We start with a nanobody set against arsenate reductase from Alteromonadales. All structures and outcomes here are computational predictions, not measurements, so binding in an experiment could differ.

The target sequence: MTTLYGIKNCDTIKKARKWLEQHNIPFTFHDYRTDGLDTAWLAERIDELGIEALVNKRGTTYRQLGEAQKVAIENQNKQETLELLIAMPAMIKRPLLRYQDKSYLGFKADQYASLFNAN

The starting nanobody: QVQLQESGGGLVQPGGSLRLSCAASGLTVSVYLIGWFRQAPGKEREFVAMINGFRGSTDYADSVKGRFTISRDNGKNTVYLQMDSLKPEDTAVYYCAAGPGDTDGYRPAKEYLSWGQGTQVTVSS

Numbering runs sequentially along each chain, with no antibody scheme. The nanobody's CDR1 rests Val31 and Tyr32 on the target's Met88 and Ala87. In CDR2, Phe54 lies against target Thr61, Gln64, Leu65 and Met88, with Arg55 hydrogen bonding alongside. In CDR3, Asp102 forms a salt bridge with target Arg33 and a hydrogen bond to the backbone of target Ala90.

## Trial 1

Val31 to Leu, Thr103 to Glu and Glu111 to Tyr together give what is expected to be a stronger binder. The longer Leu31 trades target Met88 for Glu83, Leu84 and Ala87. Glu103 adds a salt bridge to target Arg33, and Tyr111 shifts from target Thr34 onto that arginine. Any of these could help, and all carry forward into the current lead.

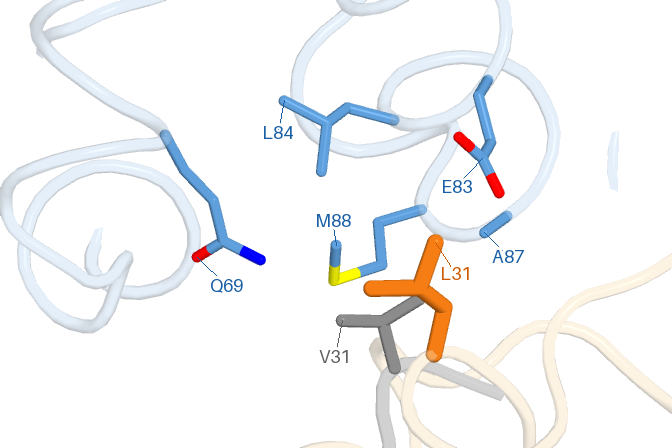
Val31 to Leu near target Glu83, Leu84 and Ala87, with the old side chain gray, the new one orange and the target blue. Here and below, any dashes link polar atoms that lie close in one sampled model; some don't hold up in repeat predictions, and the text doesn't count them.

## Trial 2

With Asp102 to Ser, Glu103 to Asn and Lys110 to Pro, we expect a far weaker binder. The model cannot place it reliably. Both acids paired with target Arg33, so losing their charge is a plausible cause, though proline may also strain the loop.

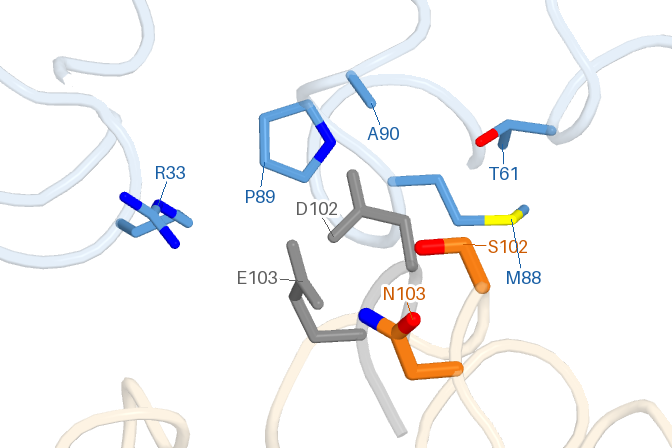
Asp102 to Ser and Glu103 to Asn, with target Arg33 and Ala90.

## Trial 3

Tyr32 to Trp with Tyr111 to Asn is expected to make a weaker binder. The larger Trp32 keeps target Ala87 and reaches Ile86. But Asn111 gives up the tyrosine's contact with target Arg33, and the binder's Glu103 loses its salt bridge there, which may outweigh the extra packing.

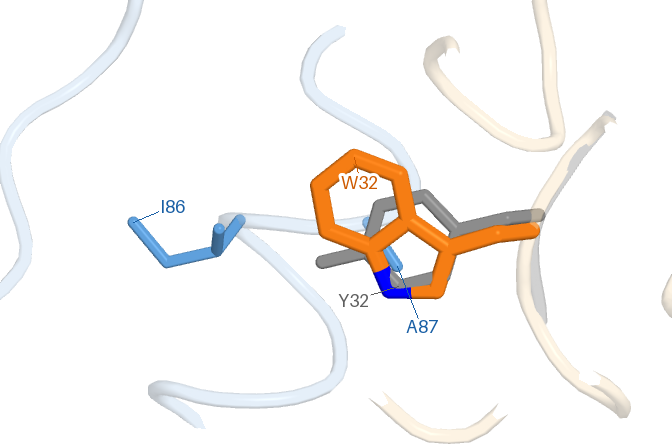
Tyr32 to Trp beside target Ile86 and Ala87.

## Trial 4

Next come Phe54 to His and Asp102 to Trp, and the expectation is a much weaker binder. No dependable pose emerges. Histidine is more polar than the ring that lay on target Leu65 and Met88, and tryptophan cannot replace the salt bridge to target Arg33.

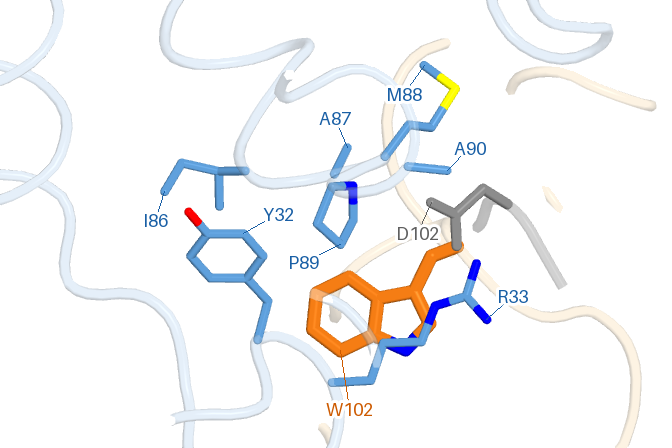
Asp102 to Trp among target Arg33, Met88, Pro89 and Ala90.

## Trial 5

Arg55 to Thr, Pro100 to Leu and Asp102 to Ser should yield a far weaker binder, by prediction. Its placement is uncertain. The original residues hydrogen bonded to target Gln64, packed against Pro89 and paired with Arg33, respectively, so we cannot single out a cause.

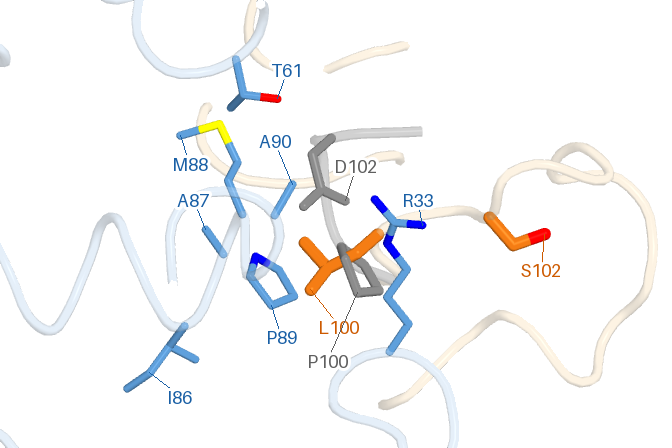
Pro100 to Leu and Asp102 to Ser near target Arg33 and Pro89, with the variant laid onto the earlier pose.

## Trial 6

After Leu31 to Ile and Leu113 to His, the design is expected to be a stronger binder. Ile31 keeps the leucine's contacts and also touches target Met88. Leu113 only leaned on target Thr34, whereas the polar His113 also reaches Gly36 and hydrogen bonds to the Arg33 backbone. The binder's Thr28 gains a hydrogen bond to target Glu83. Both mutations join the current lead.

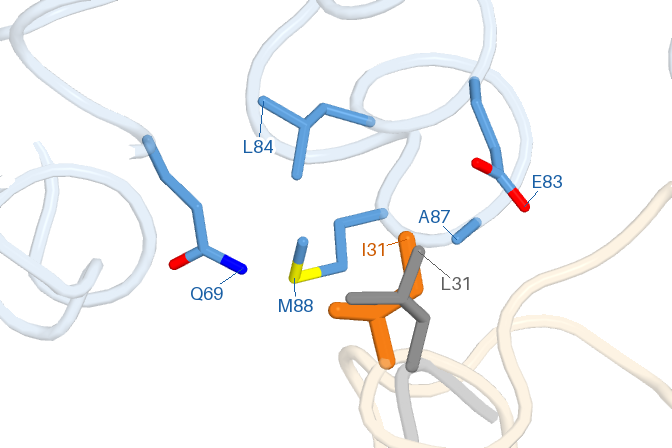
Leu31 to Ile against target Glu83, Leu84, Ala87 and Met88.

## Trial 7

Gly101 to Ser, on its own, produces an expected stronger binder. The backbone hydrogen bond to target Ala87 survives, and the small hydroxyl side chain adds its own bond to that residue's backbone. This probably steadies the loop with little added bulk. Ser101 enters the current lead.

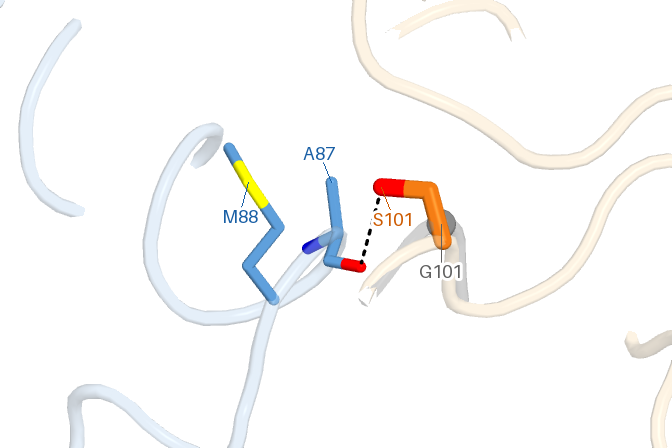
Gly101 to Ser next to target Ala87 and Met88.

## Trial 8

Asp102 to Gly, also alone, is expected to leave a far weaker binder. The salt bridge to target Arg33, the bond to Ala90 and the packing on Met88 and Pro89 all disappear. The binder's Glu103 lets go of the arginine too, and a new hydrogen bond from its Tyr106 evidently cannot compensate. Here the loss traces directly to position 102.

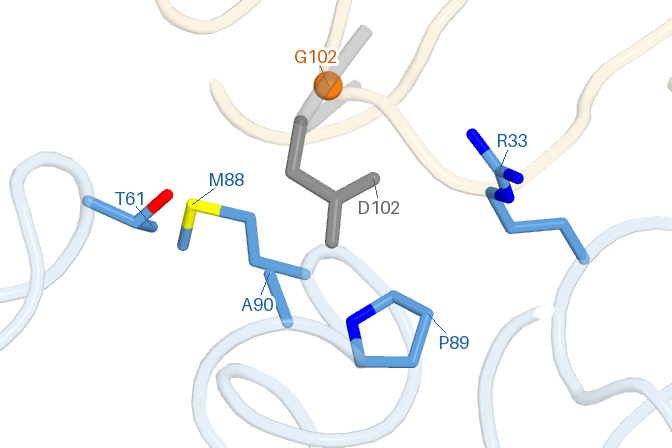
Asp102 to Gly, with target Arg33, Met88, Pro89 and Ala90.

## Trial 9

With Ile31 to Leu and Pro108 to Leu, we expect about as strong a binder as before. Leu31 keeps target Glu83 and Leu84 but loses Ala87, while position 108 has no lasting contact either way. Hydrogen bonds come and go elsewhere, perhaps balancing out. The current lead stays.

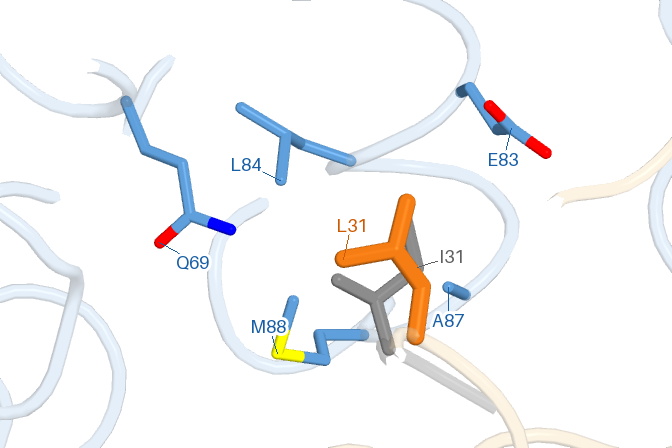
Ile31 to Leu near target Glu83, Leu84 and Ala87.

## Trial 10

Ser101 to Gly plus Asp102 to Glu is expected to be a much weaker binder. Gly101 gives back the serine's extra bond to target Ala87. Glu102 retains the salt bridge to target Arg33 and the bond to Ala90, so the contacts do not explain a drop this large. The longer acid may fit less well.

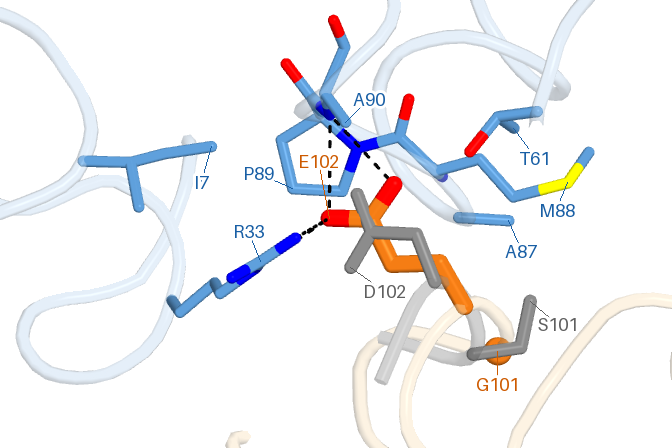
Asp102 to Glu and Ser101 to Gly, with target Arg33, Ala87 and Ala90.

## Trial 11

For Phe54 to Trp and Asp102 to Tyr, a far weaker binder is expected. The model finds no convincing arrangement. Tyrosine removes the charge facing target Arg33, and tryptophan may crowd the patch around target Leu65.

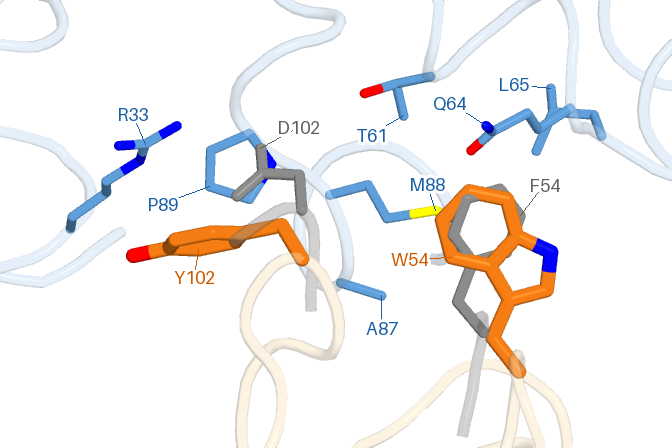
Asp102 to Tyr and Phe54 to Trp, with target Arg33, Gln64, Leu65 and Met88.

## Trial 12

Ile31 to Tyr, Arg55 to Thr and Pro100 to Ile make an expected far weaker binder. The nanobody sits differently: Tyr31 moves from target Glu83 and Leu84 to Arg33, Thr55 loses the hydrogen bond to target Gln64, and Ile100 leaves target Pro89 for Ile7, Asn9 and Cys10. Perhaps the original fit depends on the rigid proline.

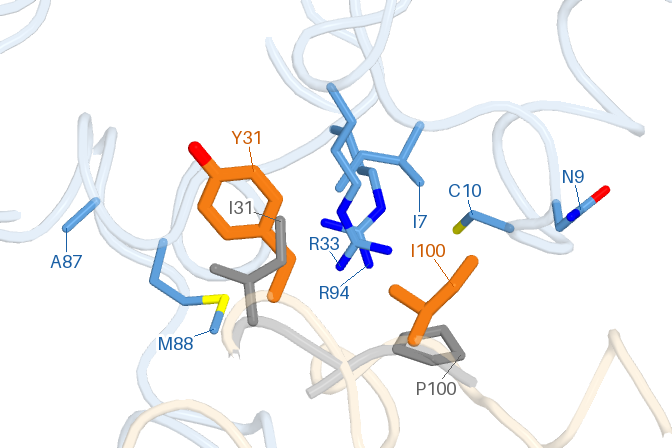
Ile31 to Tyr and Pro100 to Ile near target Ile7, Cys10 and Arg33, with the old binder laid onto the new pose.

## Trial 13

Combine Ile31 to Gln with Asp102 to Val, and we expect a much weaker binder. Again the pose changes. Gln31 leaves the target's Leu84 patch for Gln64, and Val102 touches target Thr61 instead of Arg33. Swapping nonpolar for polar, and charged for nonpolar, probably mismatches both sites.

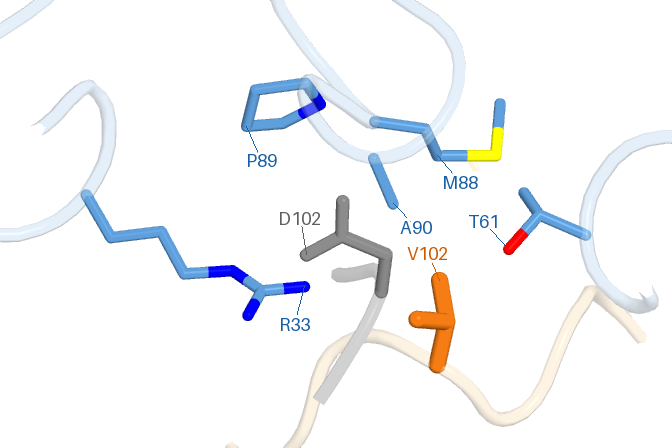
Asp102 to Val, with target Arg33 and Thr61.

## Trial 14

Thr28 to Lys and Pro100 to Glu are expected to give a far weaker binder. It has no trustworthy pose, although both new charges look complementary to their target neighbours, Glu83 and Arg33. The threonine's hydrogen bonding and the proline's packing may matter more.

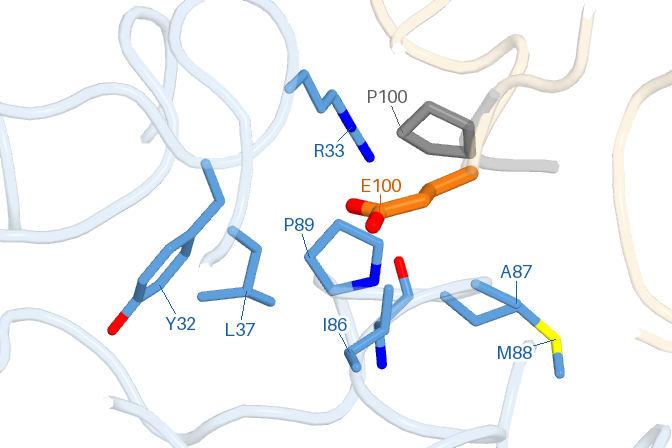
Pro100 to Glu near target Arg33 and Pro89, with the variant laid onto the earlier pose.

## Trial 15

With Asp102 to Tyr and Tyr111 to Phe, the design is expected to be a much weaker binder. Phe111 preserves the contacts with target Arg33 and Thr34, which points toward position 102. Tyr102 lies against the arginine but cannot form a salt bridge, and the binder's Pro100 and Glu103 lose touch with it.

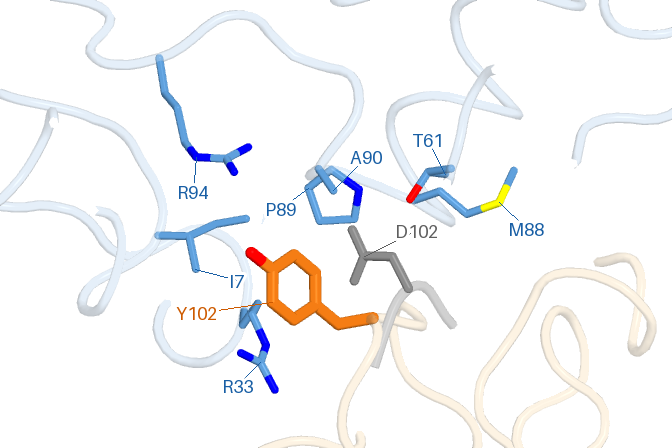
Asp102 to Tyr among target Ile7, Arg33 and Ala90.

## Trial 16

From Phe54 to Trp and Ser101 to Leu, we expect a far weaker binder. Its position cannot be pinned down. Both side chains grow, plausibly crowding target Leu65 and Ala87, and leucine lacks the serine's hydrogen-bonding hydroxyl.

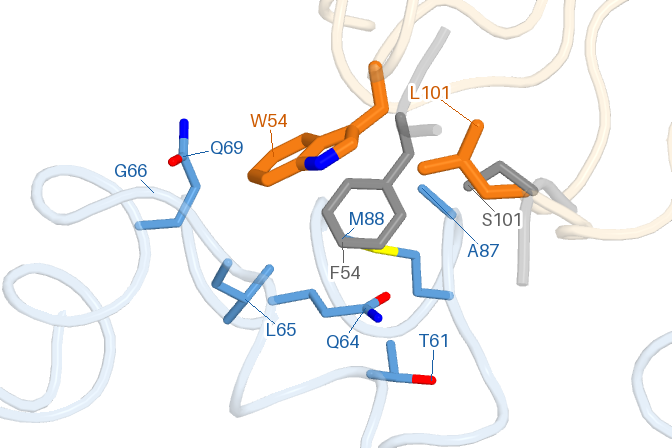
Phe54 to Trp and Ser101 to Leu, with target Leu65, Ala87 and Met88.

## Trial 17

Ile31 to Tyr, Asp102 to Ile and His113 to Asp add up to an expected much weaker binder. Tyr31 gains hydrogen bonds to target Gln69 and Glu80. But Ile102 only grazes target Arg33, and Asp113 loses the histidine's contacts, so weakened CDR3 anchoring probably dominates.

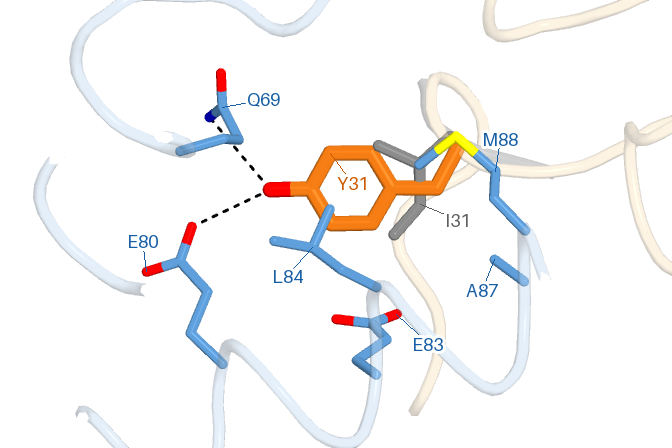
Ile31 to Tyr near target Gln69, Glu80, Glu83 and Leu84.

## What the target wants

The best design overall comes from trial 7. It carries Ile31, Ser101, Glu103, Tyr111 and His113, has a confidently modelled interface, and is expected to be a far stronger binder than the start.

Its sequence: QVQLQESGGGLVQPGGSLRLSCAASGLTVSIYLIGWFRQAPGKEREFVAMINGFRGSTDYADSVKGRFTISRDNGKNTVYLQMDSLKPEDTAVYYCAAGPSDEDGYRPAKYYHSWGQGTQVTVSS

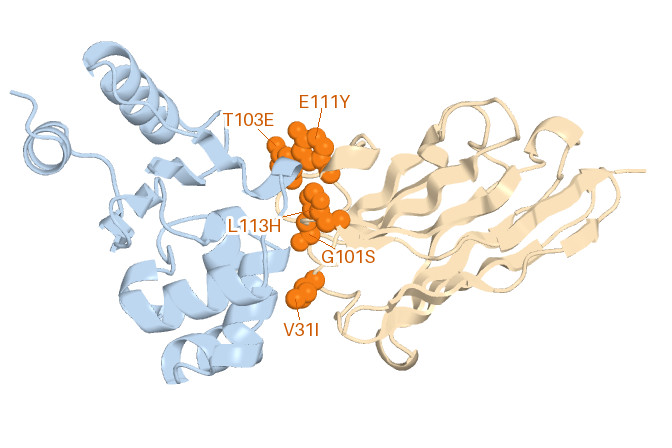
The final complex, target pale blue and binder pale orange, with side chains that differ from the start as orange spheres.

Above all, the predictions favor a short acid at binder position 102, pairing with target Arg33 and bonding to the Ala90 backbone. Every variant replacing this aspartate fares far worse, even with glutamate. They also favor a small hydrogen-bond donor, serine, at 101, facing target Ala87.

With less certainty, since these positions changed only in combination, they favor surrounding target Arg33 with an acid at 103, an aromatic ring at 111 and histidine at 113. Isoleucine or leucine at 31 suits the target's Leu84 patch, and Thr28, Phe54, Arg55 and Pro100 look worth keeping. The modelled results argue against removing charge opposite target Arg33, adding bulk at binder positions 54 or 101, or replacing the binder's Pro100.